# Reading an Interface: A Minibinder on an ASCH Domain

The target is an ASCH domain-containing protein from Burkholderiales.

Target sequence: MNIPSSVATFWGAFCAEVGEDCSARFFEAFHFDDNETDANALADLVLAGVKRATASLVWSFENAGGSPPKPGALSVVTYWDGKPACVIETLEVQVVPFQQVSIEFAAIEGEGDRSLEYWRRVHWAYFGRECARVGREPSQVMPVACERFSVIYRART

The binder is a 94-residue helical minibinder.

Starting design: NNLSPEEAEREAEEALELIRELARTYNFLKFYLAVREAGMSKRLQELLQKIMAGTFTEEDEKELLEVIRNMSREEIELFKRLIRQAIASNRGRI

Backbone model:
């Protein structure tokens, strides 16, 4: 059985750096978006300190049998191919209807020109694809988990 | 355990195929940590750690099948659920 074990090795290095086993706080390893180009670009925006938040449909977490992360949760951001980029700590999560996502959140998320108009266009398209994947219908009141985070550990370059 | 030998064999082979599917992803760590949190057997946890470390052998695979064959119905249902949940995770954040 041949496993790409880079996430587990990276997590071990992170815990060693901190000096304790942080595994009770581990939430998931994940890539952003649903394609290679955007997943890799968004990971690089996080490493650059430009992207400091992320949005998800609550339904996407429910499809995997869970719920959005809570403050203090730790996740490994990967590139599309699973190579680890960093560990992020969830600082705050607010669930709001899609139409109520704020201009302040769009700016913190740091994507595109950081405007709410750009945010709505891109996220409507993306969440439409997520709805199709998880068997839901997109709507202006669909529940969006608006998550703020900080980078607490980076892969060596 | 309350599975017939035939059921136990079918369930173990199914679970092993799910583990092989999960092993082709990068979210095996999530599964391992869920197994640890659930307090499943120490030997199972050790075998899963060997998969993540790249030291998993054919002898270990035979032992893993045996560990799975000896699970109760409740244990195998939980084990398969944890594998499927890990397979389904890793996307949805943008």
């Amino acid at each position: 059985m041949n496993i790409p074990s880079s996430v587990a090795t990276f997590w071990g290095a992170f815990c060693a750096e901190v000096g304790e086993d942080c595994s009770a706080r581990f939430f998931e390893a994940f890539h952003f978006d649903d394609n290679e180009t955007d997943a890799n670009a968004l990971a690089d925006l996080v490493l650059a300190g430009v992207k400091r938040a992320t949005a998800s449909l609550v339904w996407s977490f429910e499809n995997a049998g869970g719920s959005p992360p809570k403050p203090g949760a730790l996740s490994v951001v990967t590139y599309w191919d699973g190579k680890p980029a960093c560990v992020i700590e969830t600082l705050e999560v607010q669930v709001v209807p899609f139409q109520q996502v704020s201009i302040e959140f769009a700016a913190i998320e740091g994507e595109g020109d950081r405007s709410l108009e750009y945010w709505r266009r891109v996220h409507w398209a993306y969440f439409g694809r997520e709805c199709a994947r998880v068997g839901r219908e997109p709507s202006q009141v669909m529940p969006v988990a608006c998550e703020r985070f900080s980078v607490i550990y980076r892969a060596r370059t | 355990n309350n599975l017939s030998p035939e059921e136990a064999e079918r369930e173990a082979e199914e679970a092993l195929e799910l583990i092989r599917e999960l092993a082709r992803t990068y979210n095996f760590l999530k599964f391992y940590l869920a197994v640890r949190e659930a307090g499943m057997s120490k030997r199972l946890q050790e075998l899963l750690q060997k998969i993540m470390a790249g030291t998993f052998t054919e002898e270990d695979e035979k032992e893993l099948l045996e560990v799975i064959r000896n699970m109760s119905r409740e244990e195998i249902e939980l084990f398969k659920r944890l594998i499927r949940q890990a397979i389904a995770s890793n996307r949805g954040r943008i």

Every structure here, and every effect on binding, is a computer prediction and not a laboratory measurement.

How does the starting design sit? Its first three helices lean on the target's N-terminal end and on the loop around Phe26 to His31. Binder Asn27, between helices 1 and 2, hydrogen-bonds to the backbone of target Ala29. In helix 2, Lys30 and Arg36 form salt bridges with target Glu28 and Asp21. After helix 5, the C-terminal tail reaches into the target: Arg93 pairs with Glu28 and Glu147, and Ile94 lies among Asp33, Ala55, His123, Tyr126 and Phe127.

Each mutant starts from the running best and replaces it only if it is a better predicted binder.

## The loop after helix 1, and the C-terminal tail

Problem: Binder Leu16, in helix 1, grazes target Met1, while Asn27 bonds to the backbone of Ala29. What happens with phenylalanine in place of both Leu16 and Asn27?

Solution: Predicted affinity is far lower. Neither phenylalanine finds a steady contact, and nearby Ile19 and Ala23 lose their packing on Met1. Phenylalanine's side chain cannot hydrogen-bond, which may matter at 27, but the two changes are not separated.

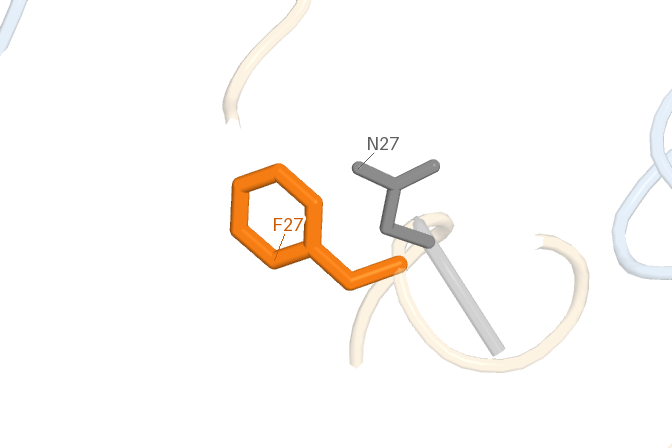
Asn27Phe, with the old side chain gray, the new one orange and the target blue; the old binder is laid onto the new pose, and no target residue is close enough to be drawn. In every panel, a dashed line is a polar contact in that particular model; only those that persist from model to model count as bonds in the text.

Problem: Now four changes together: lysine in place of Arg20, phenylalanine in place of Asn27, tyrosine in place of Arg36 and aspartate in place of Ile94. Which old contacts are at stake?

Solution: This mutant is a far poorer predicted binder, and the model offers no trustworthy placement for it. At stake are the Asn27 bond, Arg36's salt bridge with Asp21 and Ile94's packing. Aspartate also brings negative charge towards target Asp33, a likely handicap, though the blame cannot be divided.

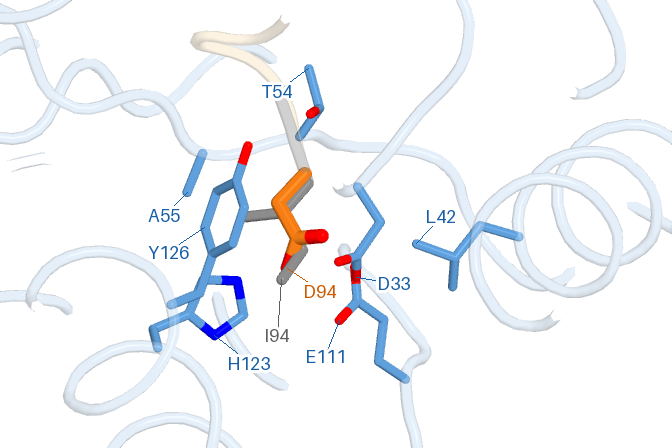
Ile94Asp, with target residues Asp33, Leu42, Thr54, Ala55, Glu111, His123 and Tyr126.

Problem: Tyr26 touches Val7, Ala29, Phe30, His31, Thr78 and Gly82 on the target, and hydrogen-bonds to His31. Can a larger ring, tryptophan in place of Tyr26, do the same work?

Solution: It is a poorer predicted binder. Tryptophan keeps Val7 and Gly82 and adds Pro4 and Asp81, but gives up the His31 bond and the packing on Ala29, Phe30 and Thr78. Arg36 also loses its salt bridge with Asp21. The bulkier ring probably fits this spot less well.

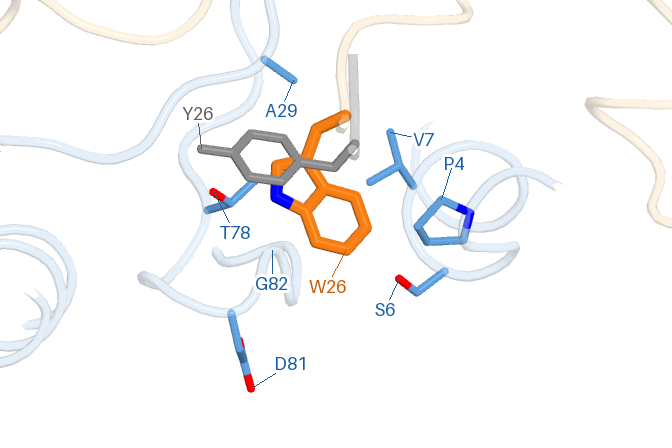
Tyr26Trp, with target residues Pro4, Ser6, Val7, Ala29, Thr78, Asp81 and Gly82.

Problem: Leu33 packs on target Ser23 and Phe26; Gly92 bonds through its backbone to Ser56 and Tyr126. Consider tyrosine in place of Leu33 with glutamate in place of Gly92. Do new contacts mean tighter binding?

Solution: Not here: predicted affinity is lower. Tyr33 keeps its neighbours and gains a hydrogen bond to Trp11, and Glu92 forms a salt bridge with Arg133. Yet Gly92's backbone bonds vanish, and Glu92 now sits against Asp33 and Asp34, where like charges probably repel. The pair hides each change's share.

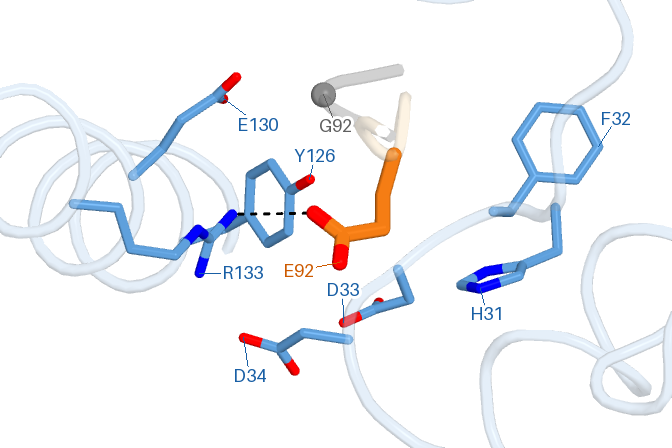
Gly92Glu, with target residues His31, Phe32, Asp33, Asp34, Tyr126, Glu130 and Arg133.

Problem: What does Asn27 contribute by itself? Put isoleucine in place of Asn27, and change nothing else.

Solution: Predicted affinity falls far below the running best, and the modelled complex is no longer reliable. Isoleucine's side chain is nonpolar and cannot replace the hydrogen bond to Ala29's backbone, which is the likeliest reason. This time the loss belongs to position 27 alone.

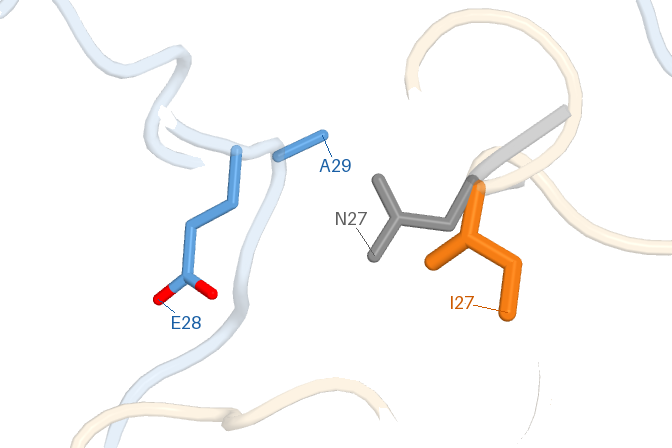
Asn27Ile, laid onto the earlier design's pose, with target residues Glu28 and Ala29.

## Helix 5, the outer face and the tail

Problem: Gln85, in helix 5, packs on target Gly65. Would the shorter, negatively charged aspartate in place of Gln85 still reach?

Solution: The mutant is a poorer predicted binder. Asp85 only brushes Ala64 and loses Gly65, probably because it is shorter. New packing by Arg20 on Met1 and by Leu29 on Ala8 does not make up for it.

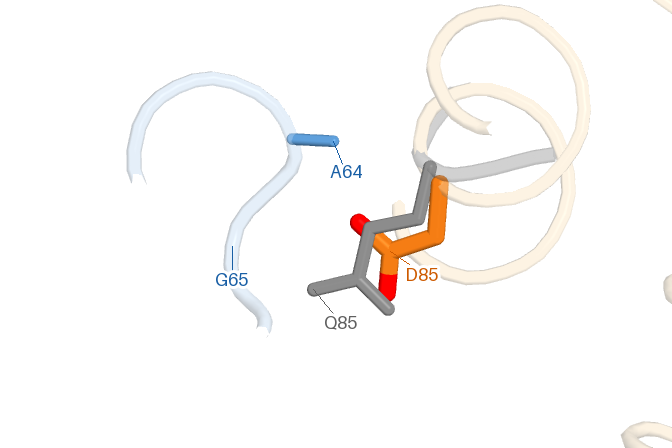
Gln85Asp, with target residues Ala64 and Gly65.

Problem: Glu37, in helix 2, has no steady contact with the target. Does reversing its charge, with arginine in place of Glu37, matter at all?

Solution: It does: predicted affinity is higher, and Arg37 enters the running best. The contacts do not say why, since Arg37 shows no steady partner here either.

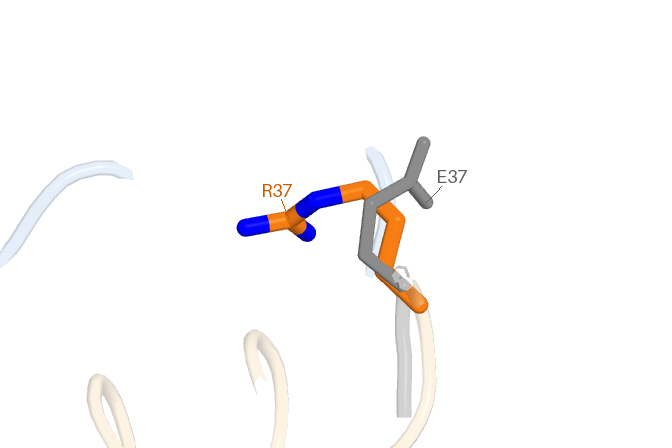
Glu37Arg, with no target residue close enough to be drawn.

Problem: Asn90 skims the Glu28 to His31 stretch, and Ile94 is buried in the tail's site. What follows from histidine in place of Asn90 and leucine in place of Ile94?

Solution: Predicted affinity is about level, so the running best stays. Leu94 keeps the tail's backbone bonds to Lys51, Thr54 and Ala55, and trades packing on Ala55 and Phe127 for Val122. Leucine and isoleucine are alike in size and polarity, which fits so small an effect.

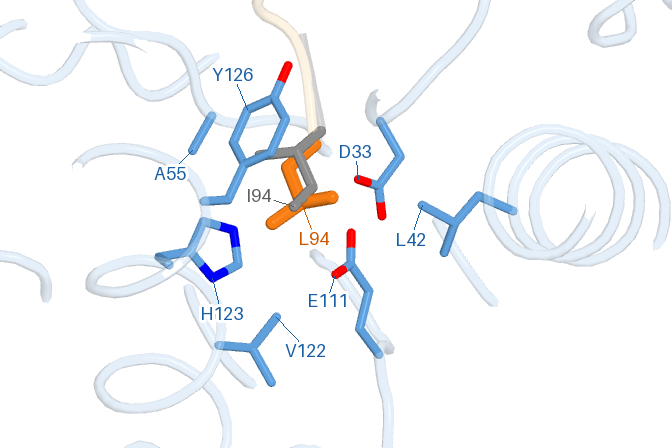
Ile94Leu, with target residues Asp33, Leu42, Ala55, Glu111, Val122, His123 and Tyr126.

Problem: Take glutamine in place of Arg36, isoleucine in place of Met52, alanine in place of Ser89 and glutamine in place of Arg93. How much charge can the binder give up?

Solution: This mutant is a far poorer predicted binder, without a dependable pose. Two arginines that pair with Asp21, Glu28 and Glu147 become neutral, a plausible cause. Met52's packing on Ala8 is disturbed too, so no one change can be singled out.

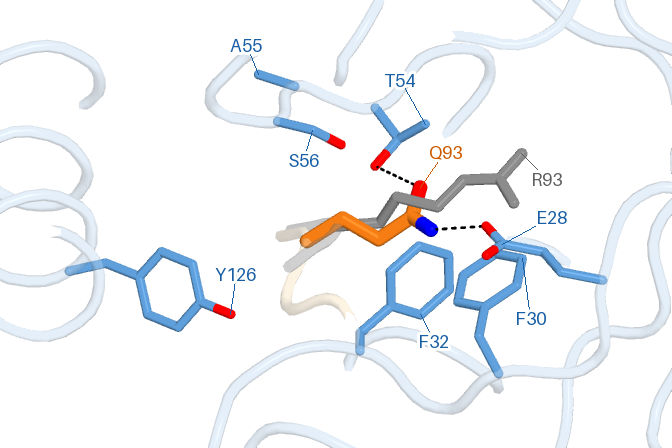
Arg93Gln, with target residues Glu28, Phe30, Phe32, Thr54, Ala55, Ser56 and Tyr126.

Problem: Asn1, at the binder's start, has no steady target contact. Does serine in place of Asn1 register?

Solution: Barely, if at all: predicted affinity is essentially unchanged, and the running best stands. Ser1 touches nothing steadily either, as one small polar residue replaces another away from the interface.

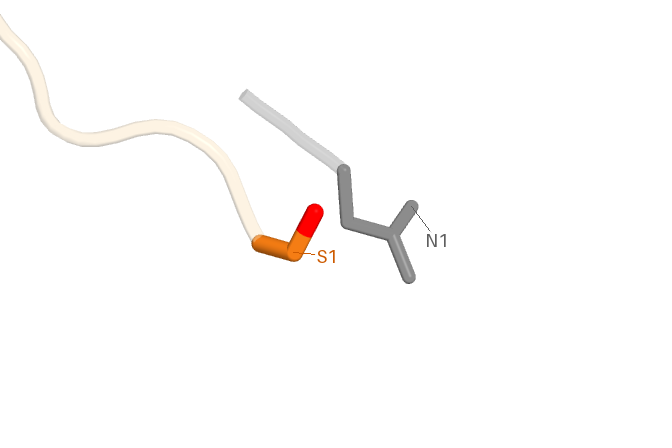
Asn1Ser, with no target residue close enough to be drawn.

## Small residues, the 26 loop and the tail

Problem: Thr25 grazes target Pro4, and Ala88 packs on Ala64. Can the binder be trimmed, with valine in place of Thr25 and glycine in place of Ala88?

Solution: Predicted affinity is lower. Val25 has no steady contact, and Gly88, lacking a side chain, hardly meets Ala64. Ala23 and Gln85 also lose packing. Lost contact probably outweighs the new bond between the backbones of Asn90 and His31, but the two changes remain tangled.

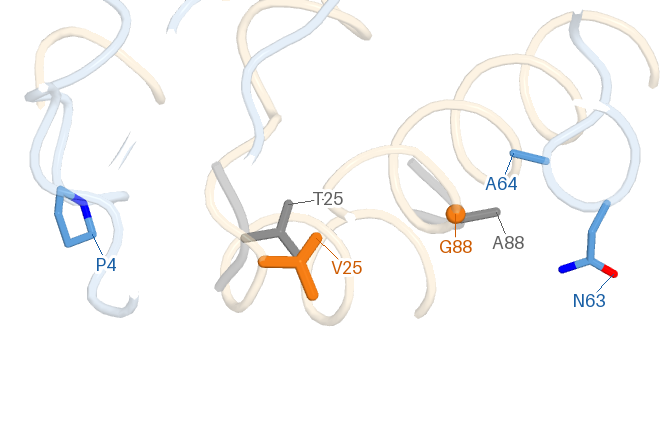
Ala88Gly and Thr25Val, with target residues Pro4, Asn63 and Ala64.

Problem: In the running best, Ala23 packs on Met1, and Tyr26 on Ala29, His31 and Gly82. What do lysine in place of Ala23 and asparagine in place of Tyr26 do?

Solution: Together they make a better predicted binder, and both are carried forward. Lys23 touches nothing steadily, while Asn26 swaps the ring's packing for a hydrogen bond to Thr78. Several contacts with Met1 disappear, yet Met52 gains a backbone bond with Ser5. A small polar side chain seems tolerable at 26, though credit is shared.

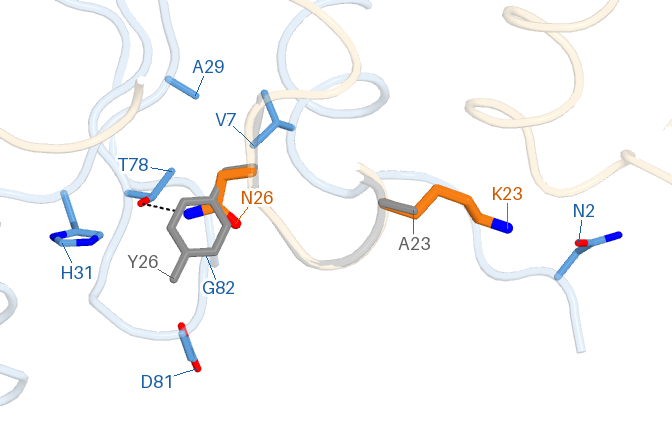
Tyr26Asn and Ala23Lys, with target residues Asn2, Val7, Ala29, His31, Thr78, Asp81 and Gly82.

Problem: Arg37 now hydrogen-bonds to the backbone of target Phe26. Try serine in place of Asn26, asparagine in place of Arg37, glutamine in place of Met52 and asparagine in place of Gly92. Does the interface hold?

Solution: Predicted affinity is far lower, and no credible pose emerges. The mutant puts at risk Asn26's bond to Thr78, Arg37's bond, Met52's packing on Ala8 and Gly92's backbone bonds. Which loss dominates is unknown.

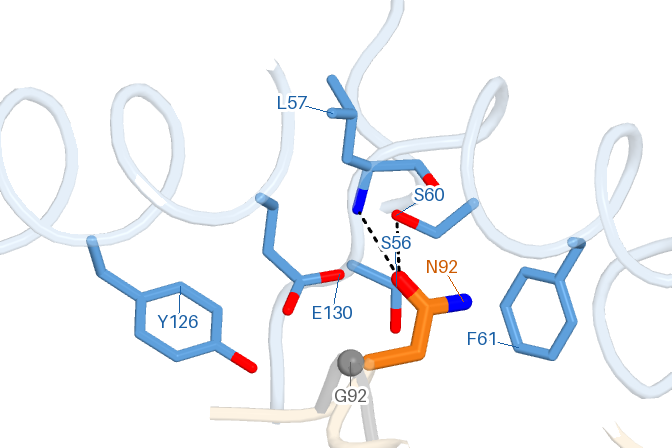
Gly92Asn, with target residues Ser56, Leu57, Ser60, Phe61, Tyr126 and Glu130.

Problem: Next, alanine in place of Lys23, isoleucine in place of Asn26, leucine in place of Ile68 and asparagine in place of Ile94. What might a polar tail end find?

Solution: This is a better predicted binder, and all four changes join the running best. Asn94 hydrogen-bonds to Asp33 and His123 and keeps backbone bonds to Lys51 and Ala55. Ile26 packs on Ala29, Phe30 and Thr78; Ala23 returns to Met1; Leu68 has no steady contact. A neutral polar residue plausibly suits Asp33 and His123, but the gain belongs to the group.

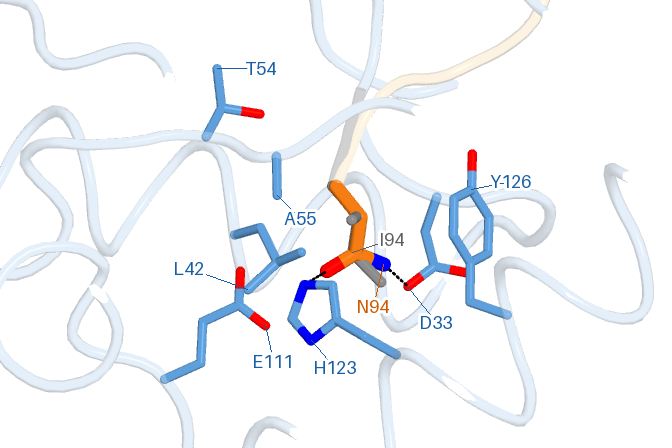
Ile94Asn, with target residues Asp33, Leu42, Thr54, Ala55, Glu111, His123 and Tyr126.

## Alanines and arginines at the edges

Problem: Ala23 packs on Met1 and Ala88 on Ala64. Is there room for more, with valine in place of Ala23 and lysine in place of Ala88?

Solution: Predicted affinity is far lower. Val23 loses Met1, and Lys88 scarcely meets Ala64. Arg93 loses its packing on Glu28 and a backbone bond with His31. Larger side chains may disturb this close packing, though the pair cannot be split.

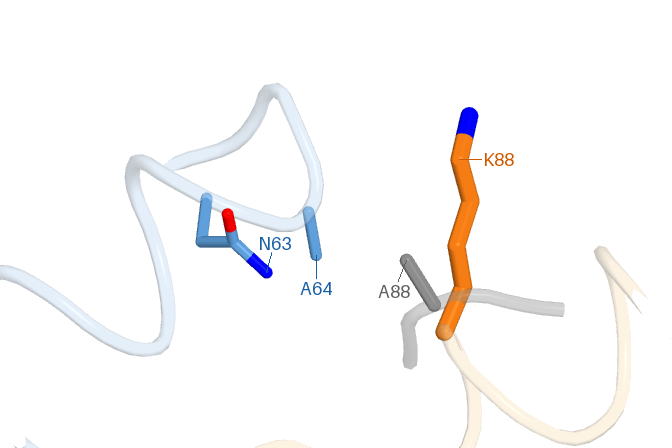
Ala88Lys, with target residues Asn63 and Ala64.

Problem: Lys30 pairs with Glu28, while Arg91 lies against target Arg133, like charge beside like. Does it help to put arginine in place of Lys30 and glutamine in place of Arg91?

Solution: The mutant is a far poorer predicted binder, with no convincing pose. Arg30 keeps the positive charge, and Gln91 removes an apparent repulsion, so the old contacts do not explain the drop.

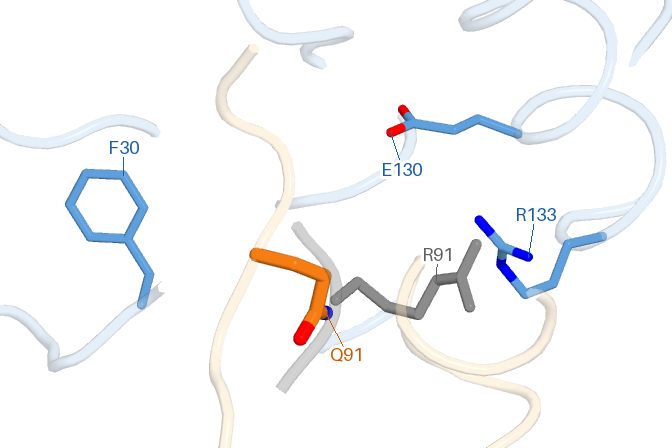
Arg91Gln, with target residues Phe30, Glu130 and Arg133.

Problem: Finally, the tail's arginine alone: what if leucine stands in place of Arg93?

Solution: Predicted affinity is far lower, and the modelled pose cannot be trusted. Leucine carries no charge, so it cannot form the salt bridges with Glu28 and Glu147, the probable reason. Here the loss is Arg93's alone.

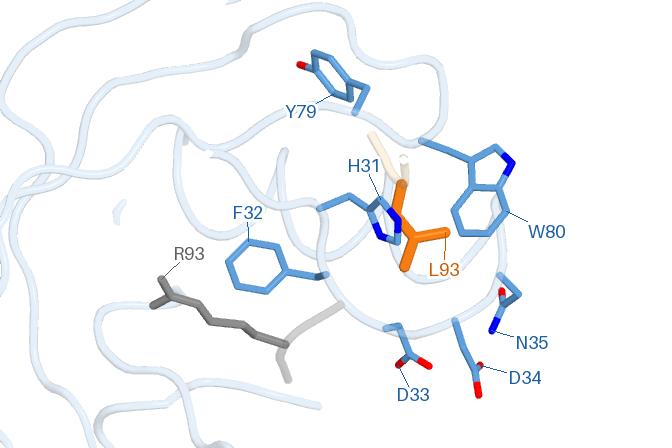
Arg93Leu, laid onto the earlier design's pose, with target residues His31, Phe32, Asp33, Asp34, Asn35, Tyr79 and Trp80.

The overall best is therefore the mutant with Ile26, Arg37, Leu68 and Asn94, a far better predicted binder than the starting design.

Final design: NNLSPEEAEREAEEALELIRELARTINFLKFYLAVRRAGMSKRLQELLQKIMAGTFTEEDEKELLEVLRNMSREEIELFKRLIRQAIASNRGRN

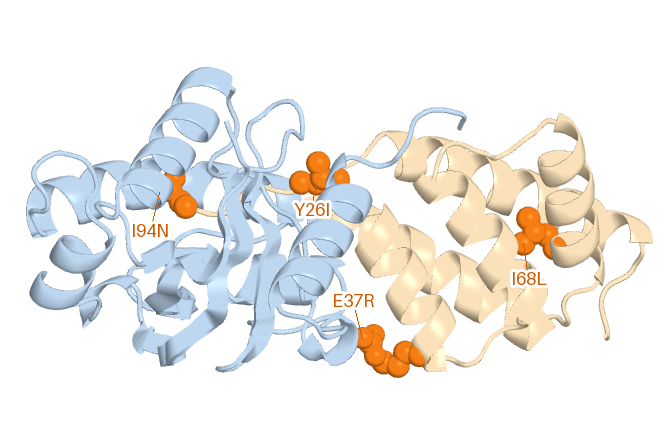
The whole final complex, target pale blue and binder pale orange, with side chains that differ from the start as orange spheres.

## What this target wants from a binder

The predictions most clearly favor two residues. Position 27 wants asparagine, whose side chain bonds to Ala29's backbone; nonpolar replacements fail, isoleucine on its own. Position 93 wants arginine facing Glu28 and Glu147; leucine alone fails, and glutamine fails within a group.

Single changes also favor glutamine over aspartate at 85, and arginine over glutamate at 37, for reasons still unclear. At 26, tryptophan alone is worse, while asparagine and isoleucine both appear in improved groups, so avoid the bulkier ring.

Other lessons are tentative, because changes came together. At 94, asparagine looks suitable and leucine harmless, while aspartate, close to Asp33, looks risky. Alanine seems best kept at 88, and glycine at 92. Positive charge at 36, facing Asp21, appears worth keeping. Lys30 and Arg91 are best left alone until each is tested separately.